Changing a minibinder against a bacterial SRPBCC domain-containing protein

The target is an SRPBCC domain-containing protein from bacteria, or possibly one domain of it: MSTSYNENVKVEKLSASHRTIYTDIIIDATPEEVWSVLTDTASYRDWAVFLVDIQGEIKDKTKITVVFQINPRKTKLTTIEHTISVNEGKEFYWAEKGPGGIRDNHHFKVESTGDGKTRFIQSDEIMKGITWLAGGNLSKIYAEGYQAFNRNLKAEVERRFTS

The starting minibinder is: NPEIRRLFERLSASDLGREEEARIIRRILREFRRQNGGTMSDEEIEDLRFAFAVNFDDEAEELLEEVLAEQ

This is the structural model for those sequences.
Amino acid sequence: MSTSYNENVKVEKLSASHRTIYTDIIIDATPEEVWSVLTDTASYRDWAVFLVDIQGEIKDKTKITVVFQINPRKTKLTTIEHTISVNEGKEFYWAEKGPGGIRDNHHFKVESTGDGKTRFIQSDEIMKGITWLAGGNLSKIYAEGYQAFNRNLKAEVERRFTS
Amino acid sequence: NPEIRRLFERLSASDLGREEEARIIRRILREFRRQNGGTMSDEEIEDLRFAFAVNFDDEAEELLEEVLAEQ
């Protein structure tokens, strides 16, 4: 039996060298509960995919190390240091250069739905560097990876708080 | 650069043998060097590796490394 998620995805090409990715999912928990799991980075090893690790604290204007497994069939990891911006309880993001010289504007946001649930949003914007050559496939990879992360975050939050 | 983009698309074709793929990779490297004054920096080579990892399979990545080693 297939499971249907209450989720959305939108990938837009603004130009050959500029793409945006939007994903969201509804999580049956409060924004505070979702935020507590999202920022519990020590637990990522137990549930997180695609973005498999965040090393450091989720504090505004601090440096963290993010670890991606871009290809789930391989053990290769991509490790990047970022300075993050944090709106506590609401959002964290980074807007910095990553692999391929690509500038990456990557956001993680929790919003109340008004009925006791959360809309979790993971969005991104990629430009510059090798985007003109890699961006089409990269945005598809990112969209799928972000959805996989969102689904696993939903499962972990709901495991902790709704059973 | 439309020529590099065209060569990337040609490399995706399933009708290529390994020797043809290597020739296309050498052409891609030549085009990058031409655009950048005759050379590629370590950063540009890493950017190309990333583009290969995103667009192609392991065998193409390995072939890129073989061609780079010829240089």

All structures and changes in binding described here are computer predictions, not laboratory measurements.

Q: What does Glu61Asp, in the binder's fourth helix, do to the starting design?

A: The variant is predicted to bind worse. Aspartate keeps the salt bridge that glutamate makes with the target's Lys74, on a shorter side chain. Elsewhere, binder Phe50 gains contact with target Ile70, while binder Ala51 loses target Leu133. Reaching the lysine may require a small adjustment of the binder, but the contacts give no clear cause. The starting design remains the running best.

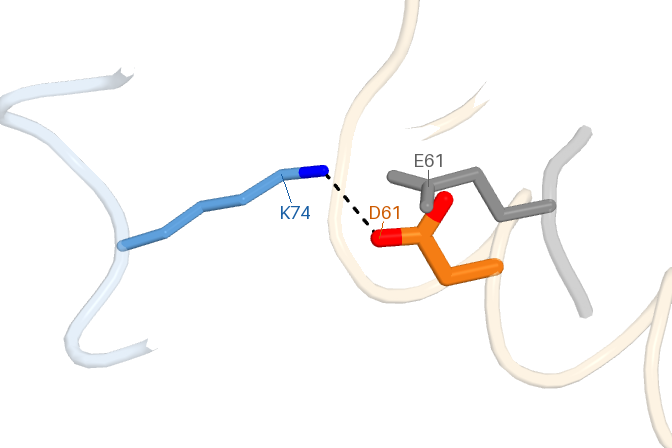
Glu61Asp beside target Lys74, with the old side chain in gray, the new one in orange and the target's residues in blue. In every panel, a dashed line is a polar contact in that particular model; the text counts only contacts that most of the models share.

Q: How does Asn55Tyr, in the binder's third helix, fare?

A: The modelled interaction gets weaker. Asparagine hydrogen bonds to the target's Asn137. Tyrosine instead bonds to the backbone of target Leu133 and lies against Leu133, Ala134 and Asn137. Meanwhile, binder Ala51 loses Leu133 and binder Val54 loses Ala134, which suggests that the ring gains its contacts at its neighbours' expense. Asn55 stays.

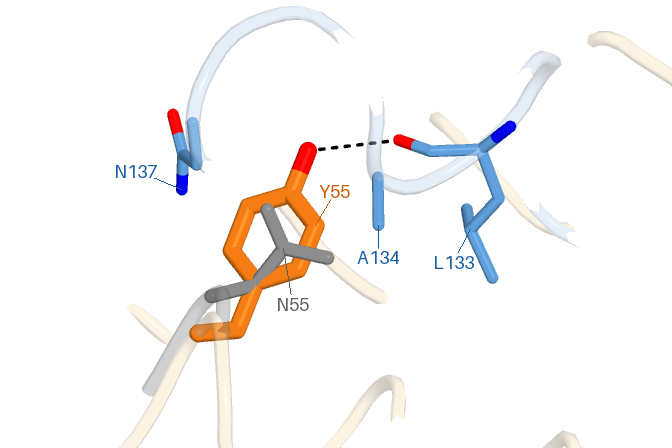
Asn55Tyr with target Leu133, Ala134 and Asn137.

Q: What follows from combining Arg5Met and Phe8Tyr in the first helix with Asp58Asn in the fourth?

A: This variant is expected to be a weaker binder. Met5 rests on the target's Trp132 and Leu133, which arginine only grazes, and Tyr8 keeps phenylalanine's contact with Leu133. Neutral Asn58 turns a salt bridge with target Lys74 into a hydrogen bond. Binder Val54 also loses target Ala134, and binder Asn55 loses its bond to target Asn137. No one change can be blamed, and none is kept.

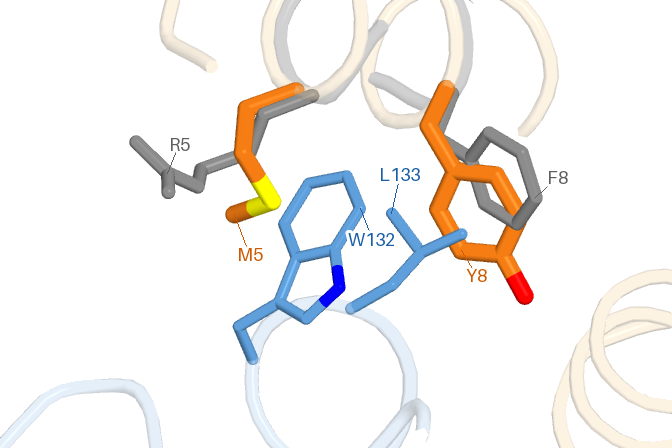
Arg5Met and Phe8Tyr with target Trp132 and Leu133.

Q: What about Arg5His together with Asp47Pro and Phe50Tyr, the latter two in the third helix?

A: The combination is predicted to be severely damaging, and no reliable complex emerges. In the running best, Arg5 has little contact, Asp47 lies against target Gly100 and Ile130, and Phe50 against target Pro99, Gly100 and Leu138. Proline tends to break helices, and tyrosine brings a hydroxyl to a largely nonpolar patch. Either could contribute, but their effects cannot be separated. All three changes are dropped.

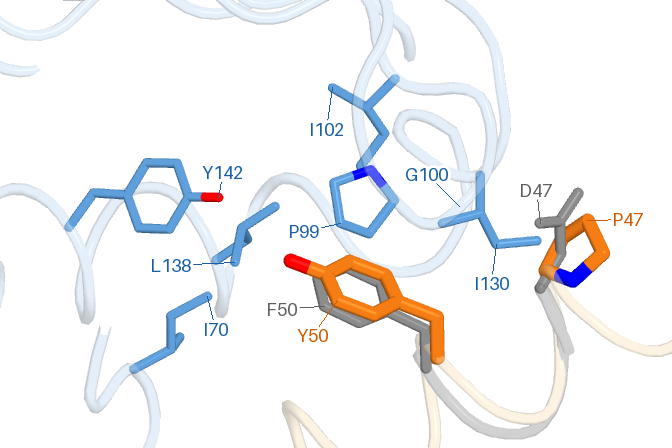
Phe50Tyr and Asp47Pro near target residues including Pro99, Gly100, Ile130 and Leu138.

Q: What is the effect of Asp58Ala alone?

A: It is predicted to be tolerated, with binding about unchanged. Alanine cannot form aspartate's salt bridge and only brushes target Lys74. The bridges from binder Glu61 to Lys74 and from binder Glu43 to target Lys97 also vanish, while binder Phe50 gains target Ile102. These charge pairs seem dispensable here, perhaps because water competes for them or the new nonpolar contact compensates. The running best keeps Asp58.

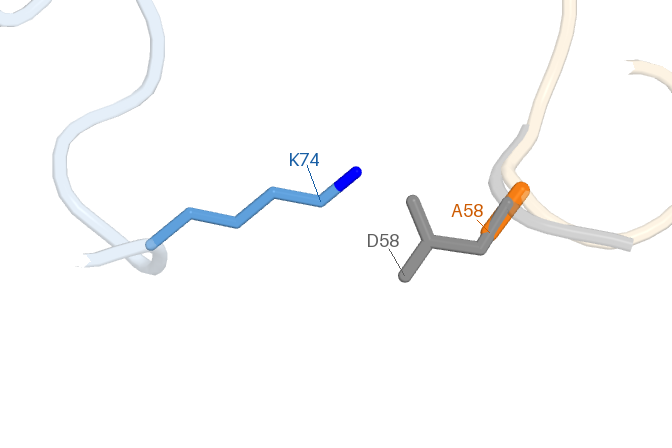
Asp58Ala beside target Lys74.

Q: How does the binder respond to Ala51Val in its third helix?

A: It is predicted to bind far worse. Alanine's methyl group touches the target's Leu133. Valine meets target Ile130 and Ala134 instead, the binder shifts position, and binder Val54 loses target Ala134 and Asn137. The likely reading is that the surfaces approach too closely here for a branched side chain. Ala51 stays.

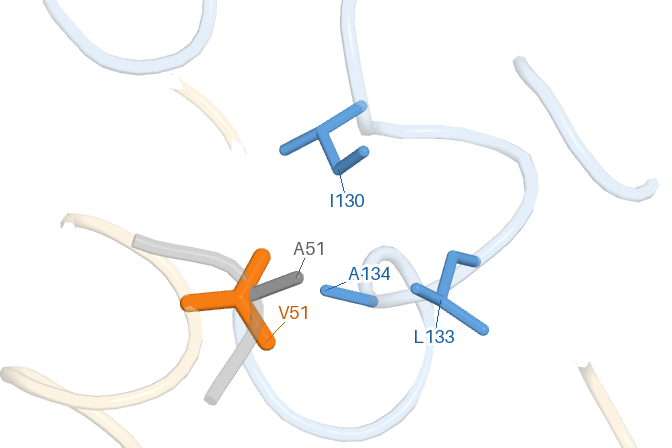
Ala51Val with target Ile130, Leu133 and Ala134.

Q: What happens with Gln35Arg in the second helix, plus Asp47Asn and Ala53Asp in the third?

A: The modelled interaction gets stronger. Position 35 has no consistent target contact before or after. Asn47 keeps aspartate's contacts with target Gly100 and Ile130 and adds hydrogen bonds to the backbone of target Gly100 and Gly101; its amide can donate such bonds, as a carboxylate cannot. Where Ala53 has no lasting contact, Asp53 forms salt bridges with target Lys74 and Lys76 and backbone hydrogen bonds with target Asn71 and Lys74. Binder Phe50 also gains target Ile102.

Both new sets of polar contacts are plausible contributors, though the credit cannot be divided. All three changes enter the running best.

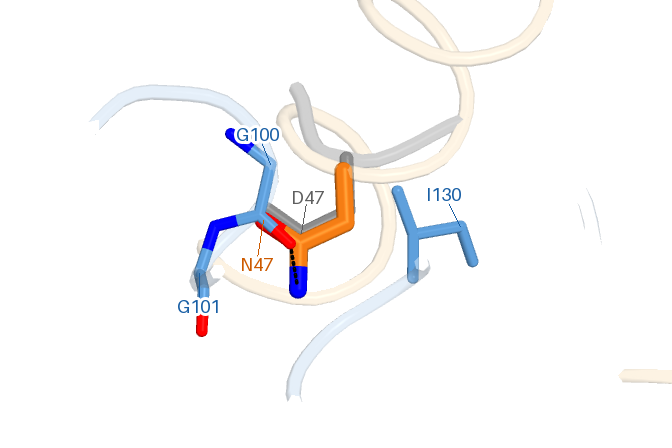
Asp47Asn with target Gly100, Gly101 and Ile130.

Q: On this background, what does Ala51Phe do?

A: A much weaker binder is expected. The ring touches target Ala134 in place of alanine's partner, Leu133. Binder residues 53, 54 and 61 gain contacts along the target loop bearing Ile70 and Lys76, but binder Asn1 loses target Trp132, Phe50 loses Ile102 and Val54 loses Asn137. As with valine, extra bulk seems to upset the fit, and alanine is retained.

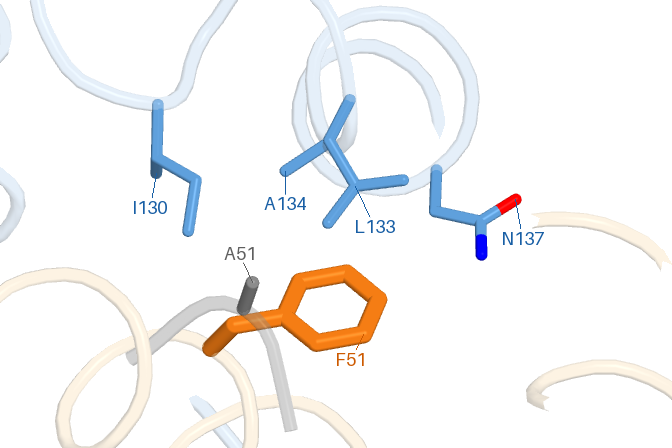
Ala51Phe with target Ile130, Leu133, Ala134 and Asn137.

Q: What comes of Asn55Asp?

A: Predicted binding falls sharply, and the binder cannot be placed with certainty. Aspartate is about the size of asparagine, but it is charged and lacks the amide group that may donate the hydrogen bond to target Asn137. Taken with the tyrosine result, this suggests that the site suits a compact, neutral amide. Asn55 stays.

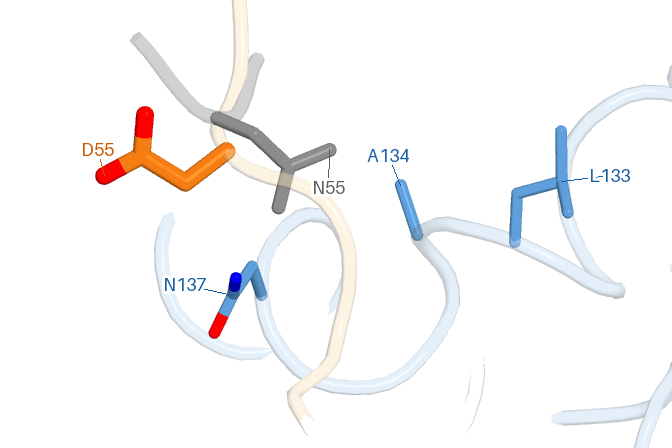
Asn55Asp with target Leu133, Ala134 and Asn137.

Q: How does Val54Ser, next door in the third helix, compare with the running best?

A: It is predicted to be advantageous. Valine presses against target Ala134, Asn137 and Leu138, whereas serine only skims target Ile70, Asn71, Leu138 and Ile141. Binder Phe8 now reaches Ala134 and Asn137, and binder Glu31 meets target Trp132. In exchange, binder Asn1 loses Trp132, Ile4 loses Leu133 and Phe50 loses Ile102. A smaller side chain may let the binder settle differently against the target's helix, so less contact at one position can help the whole. Ser54 joins the running best.

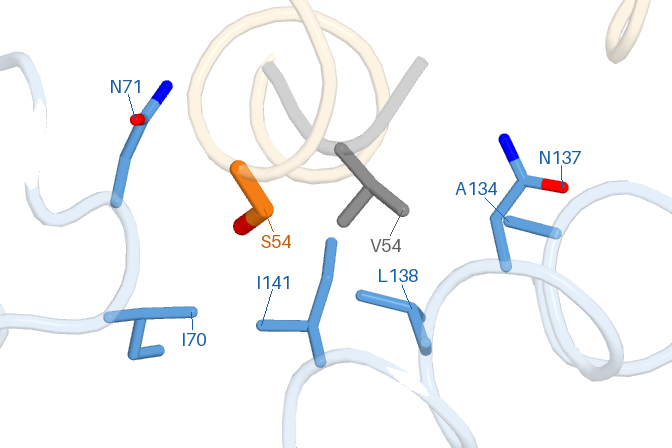
Val54Ser with target Ile70, Asn71, Ala134, Asn137, Leu138 and Ile141.

Q: With Ser54 in place, what does Ala51Asp do?

A: This change is predicted to be highly damaging and leaves no dependable bound arrangement. In the running best, Ala51 now sits against target Ile130. Aspartate would bring both added size and a charge to that nonpolar spot. Valine, phenylalanine and aspartate differ chemically but are all larger than alanine, so lack of room is the simplest shared explanation. Ala51 remains.

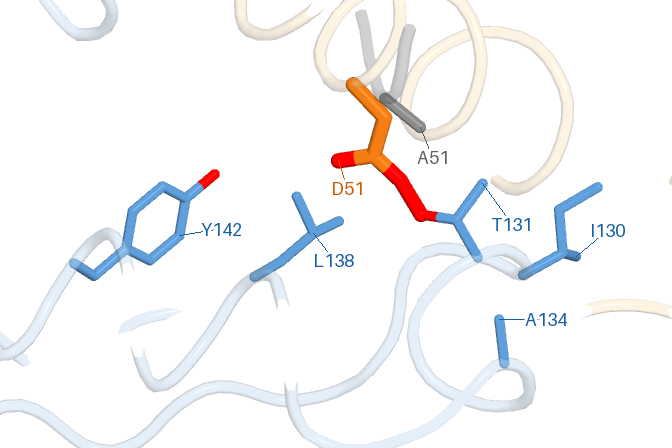
Ala51Asp near target Ile130, Thr131, Ala134, Leu138 and Tyr142.

Q: How does Phe8Met, in the first helix, turn out?

A: The variant is predicted to bind much worse, with no trustworthy placement on the target. Phenylalanine covers target Leu133, Ala134 and Asn137. Methionine is also hydrophobic, but it is narrow and flexible, so the broad, rigid ring probably matters. Phe8 is kept.

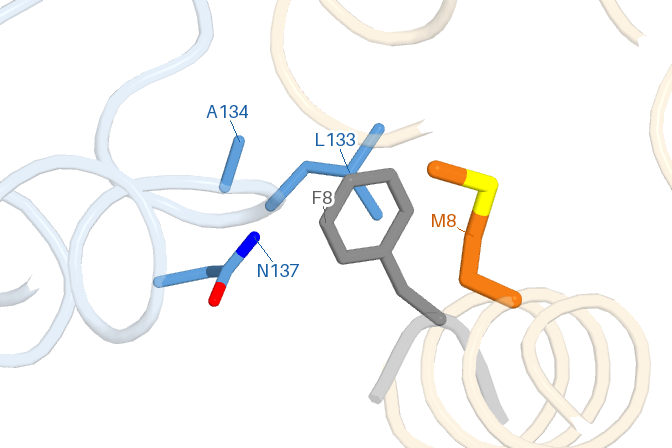
Phe8Met with target Leu133, Ala134 and Asn137.

Q: What does Arg5Met do by itself?

A: The modelled interaction gets much weaker. In the running best, Arg5 lies against target Ala16, Trp132 and Leu133, with its positive charge close to target Lys13. Methionine removes that repulsion but holds only Trp132. Binder Asn1 and Ile4 regain Trp132 and Leu133, respectively, while binder Phe8 loses target Asn137, Glu31 loses Trp132 and Phe32 loses Ile130. Part of the arrangement that came with Ser54 is undone, which may outweigh the relief of charge. Arg5 stays in the running best.

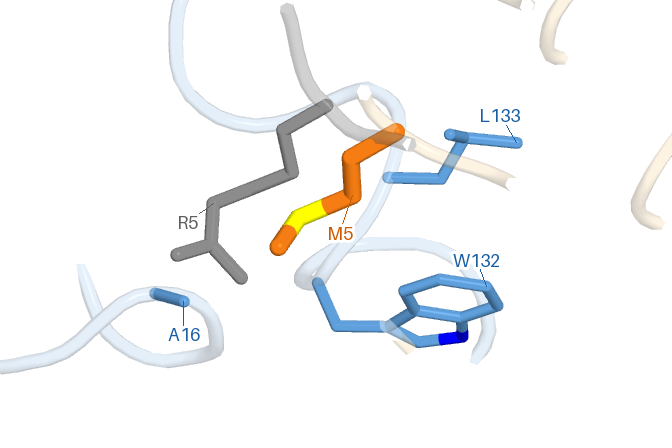
Arg5Met with target Ala16, Trp132 and Leu133.

Q: What is the result of Ser54Ile?

A: It is expected to make a weaker binder. Isoleucine makes firmer contact than serine, resting on target Asn137 and Leu138 and adding a backbone hydrogen bond to Asn137. Yet binder Phe8 loses target Ala134 and Asn137, and binder Glu31 loses target Trp132, as Asn1 and Ile4 recover their earlier contacts. This resembles the valine arrangement and supports the idea that bulk at 54 keeps Phe8 from seating fully. Serine is retained.

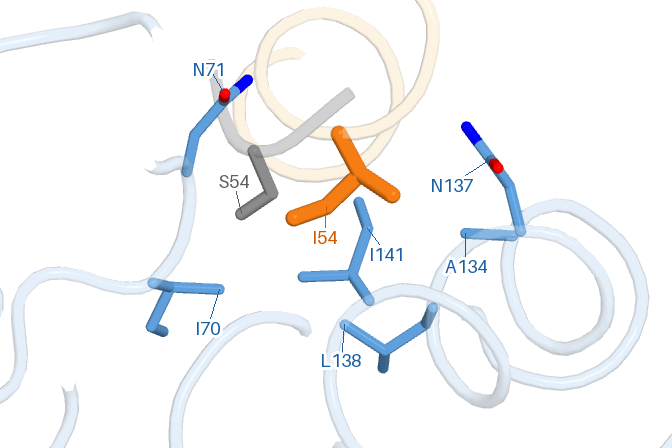
Ser54Ile with target Ile70, Asn71, Ala134, Asn137, Leu138 and Ile141.

Q: What happens with Asn47Thr?

A: The binder is predicted to bind far worse, and its position becomes uncertain. Asparagine hydrogen bonds to the backbone of target Gly100 and Gly101 and touches target Ile130. Threonine is polar too, but shorter and branched, and probably cannot reproduce those bonds. This supports a role for Asn47, which stays, without showing how much of the earlier combined gain it supplies.

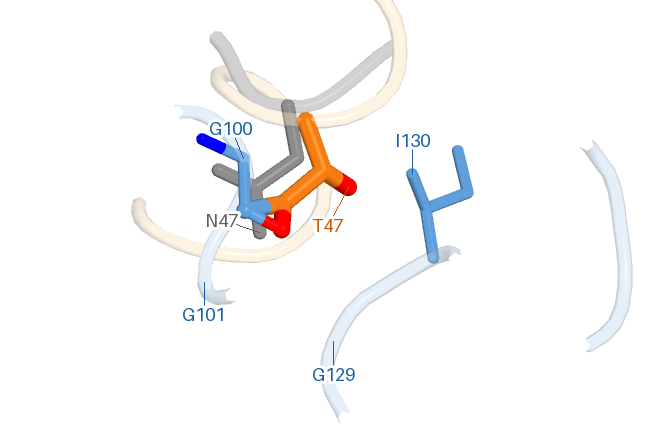
Asn47Thr with target Gly100, Gly101, Gly129 and Ile130.

Q: How do Arg5Glu, Ile28Val and Leu48Ala, one in each of the first three helices, fare together?

A: They are predicted to be very damaging, and no credible complex results. Glutamate might complement target Lys13, but it also places a negative charge near target Trp132 and Leu133. Binder Ile28 only grazes Leu133, and binder Leu48 grazes Ile130 and Leu133, so trimming them could act by loosening the binder's own core. The cause is unresolved, and none of the changes is carried forward.

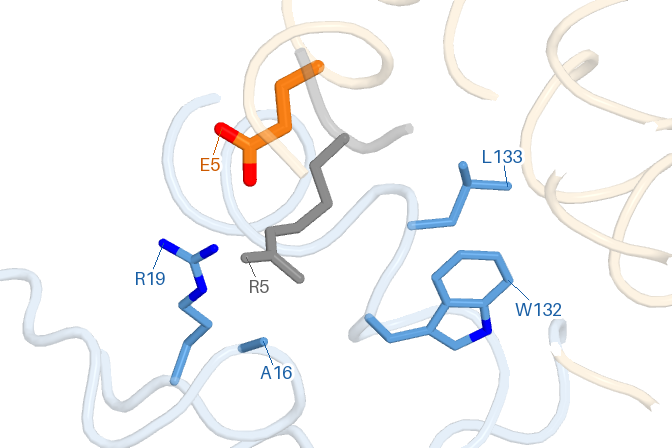
Arg5Glu near target Ala16, Arg19, Trp132 and Leu133.

Q: What does Arg35Leu do in the second helix?

A: Modelled binding weakens greatly. Although Arg35 has no regular partner when first introduced, in the running best it lies against target Trp132. Leucine makes no lasting contact. Binder Glu31 also loses Trp132 and binder Phe8 loses target Asn137, while Ile4 gains Leu133 and Arg5 moves away from Lys13. Arginine's reach and flat, charged tip may suit the tryptophan ring better than a shorter hydrophobic group does. Arg35 stays.

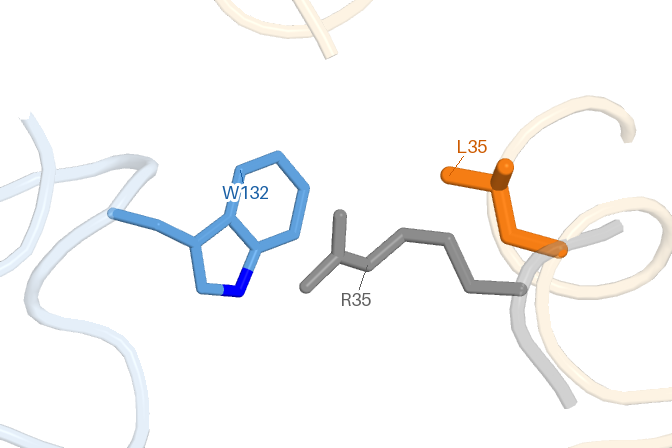
Arg35Leu beside target Trp132.

Q: How does Arg5Val compare with the running best?

A: The variant is predicted to bind better. Valine gives up arginine's contact with target Ala16 and only lightly touches target Trp132 and Leu133. It removes the positive charge near target Lys13, but so does methionine, which fares much worse. The difference may be that compact valine leaves the surrounding contacts in place, whereas methionine rearranges them. Val5 enters the running best.

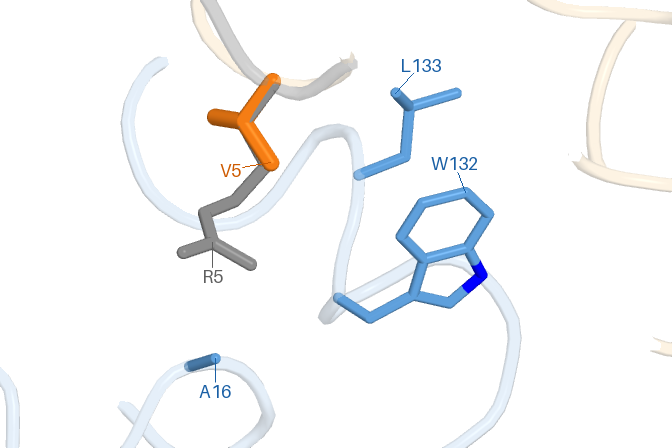
Arg5Val with target Ala16, Trp132 and Leu133.

The best design overall carries Arg5Val, Gln35Arg, Asp47Asn, Ala53Asp and Val54Ser. It is predicted to bind far better than the starting design, and its interface is modelled with confidence.

Its sequence is: NPEIVRLFERLSASDLGREEEARIIRRILREFRRRNGGTMSDEEIENLRFAFDSNFDDEAEELLEEVLAEQ

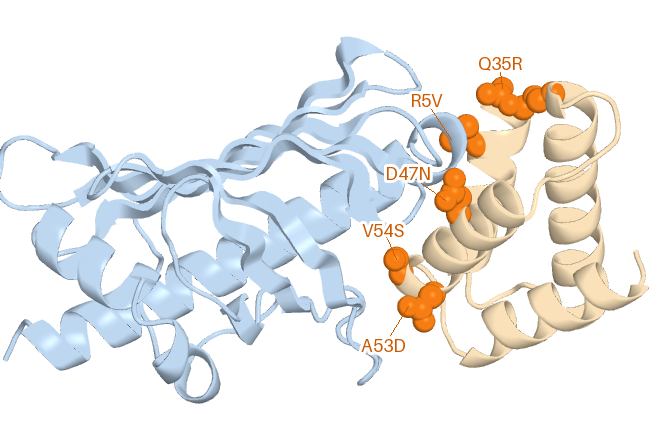
The final complex, with the target in pale blue, the binder in pale orange and the side chains that differ from the start as orange spheres.

The predictions favor a binder that surrounds the target's largely nonpolar stretch from Ile130 to Leu138. Binder Phe8 covers Leu133, Ala134 and Asn137, and appears to need its ring. Binder Ile4, Glu31, Phe32 and Arg35 gather around Trp132, with arginine strongly preferred to leucine at 35. Binder Phe50 lies against target Ile70, Pro99, Gly100 and Leu138, though it is never changed alone.

Among polar contacts, the predictions favor neutral amides at binder 47, facing the backbone of target Gly100 and Gly101, and at binder 55, facing target Asn137. Acidic side chains complement the target's lysines: Asp53 pairs with Lys74 and Lys76, although its benefit is not isolated. Glutamate is preferred to aspartate at 61, while the charge at 58 appears dispensable in the starting design.

Elsewhere the predictions favor compact side chains: alanine at 51, serine at 54 and valine at 5. They argue against enlarging 51, placing branched hydrophobic groups at 54, putting a long side chain such as arginine or methionine at 5, and replacing Asn47 with threonine or Asn55 with aspartate or tyrosine.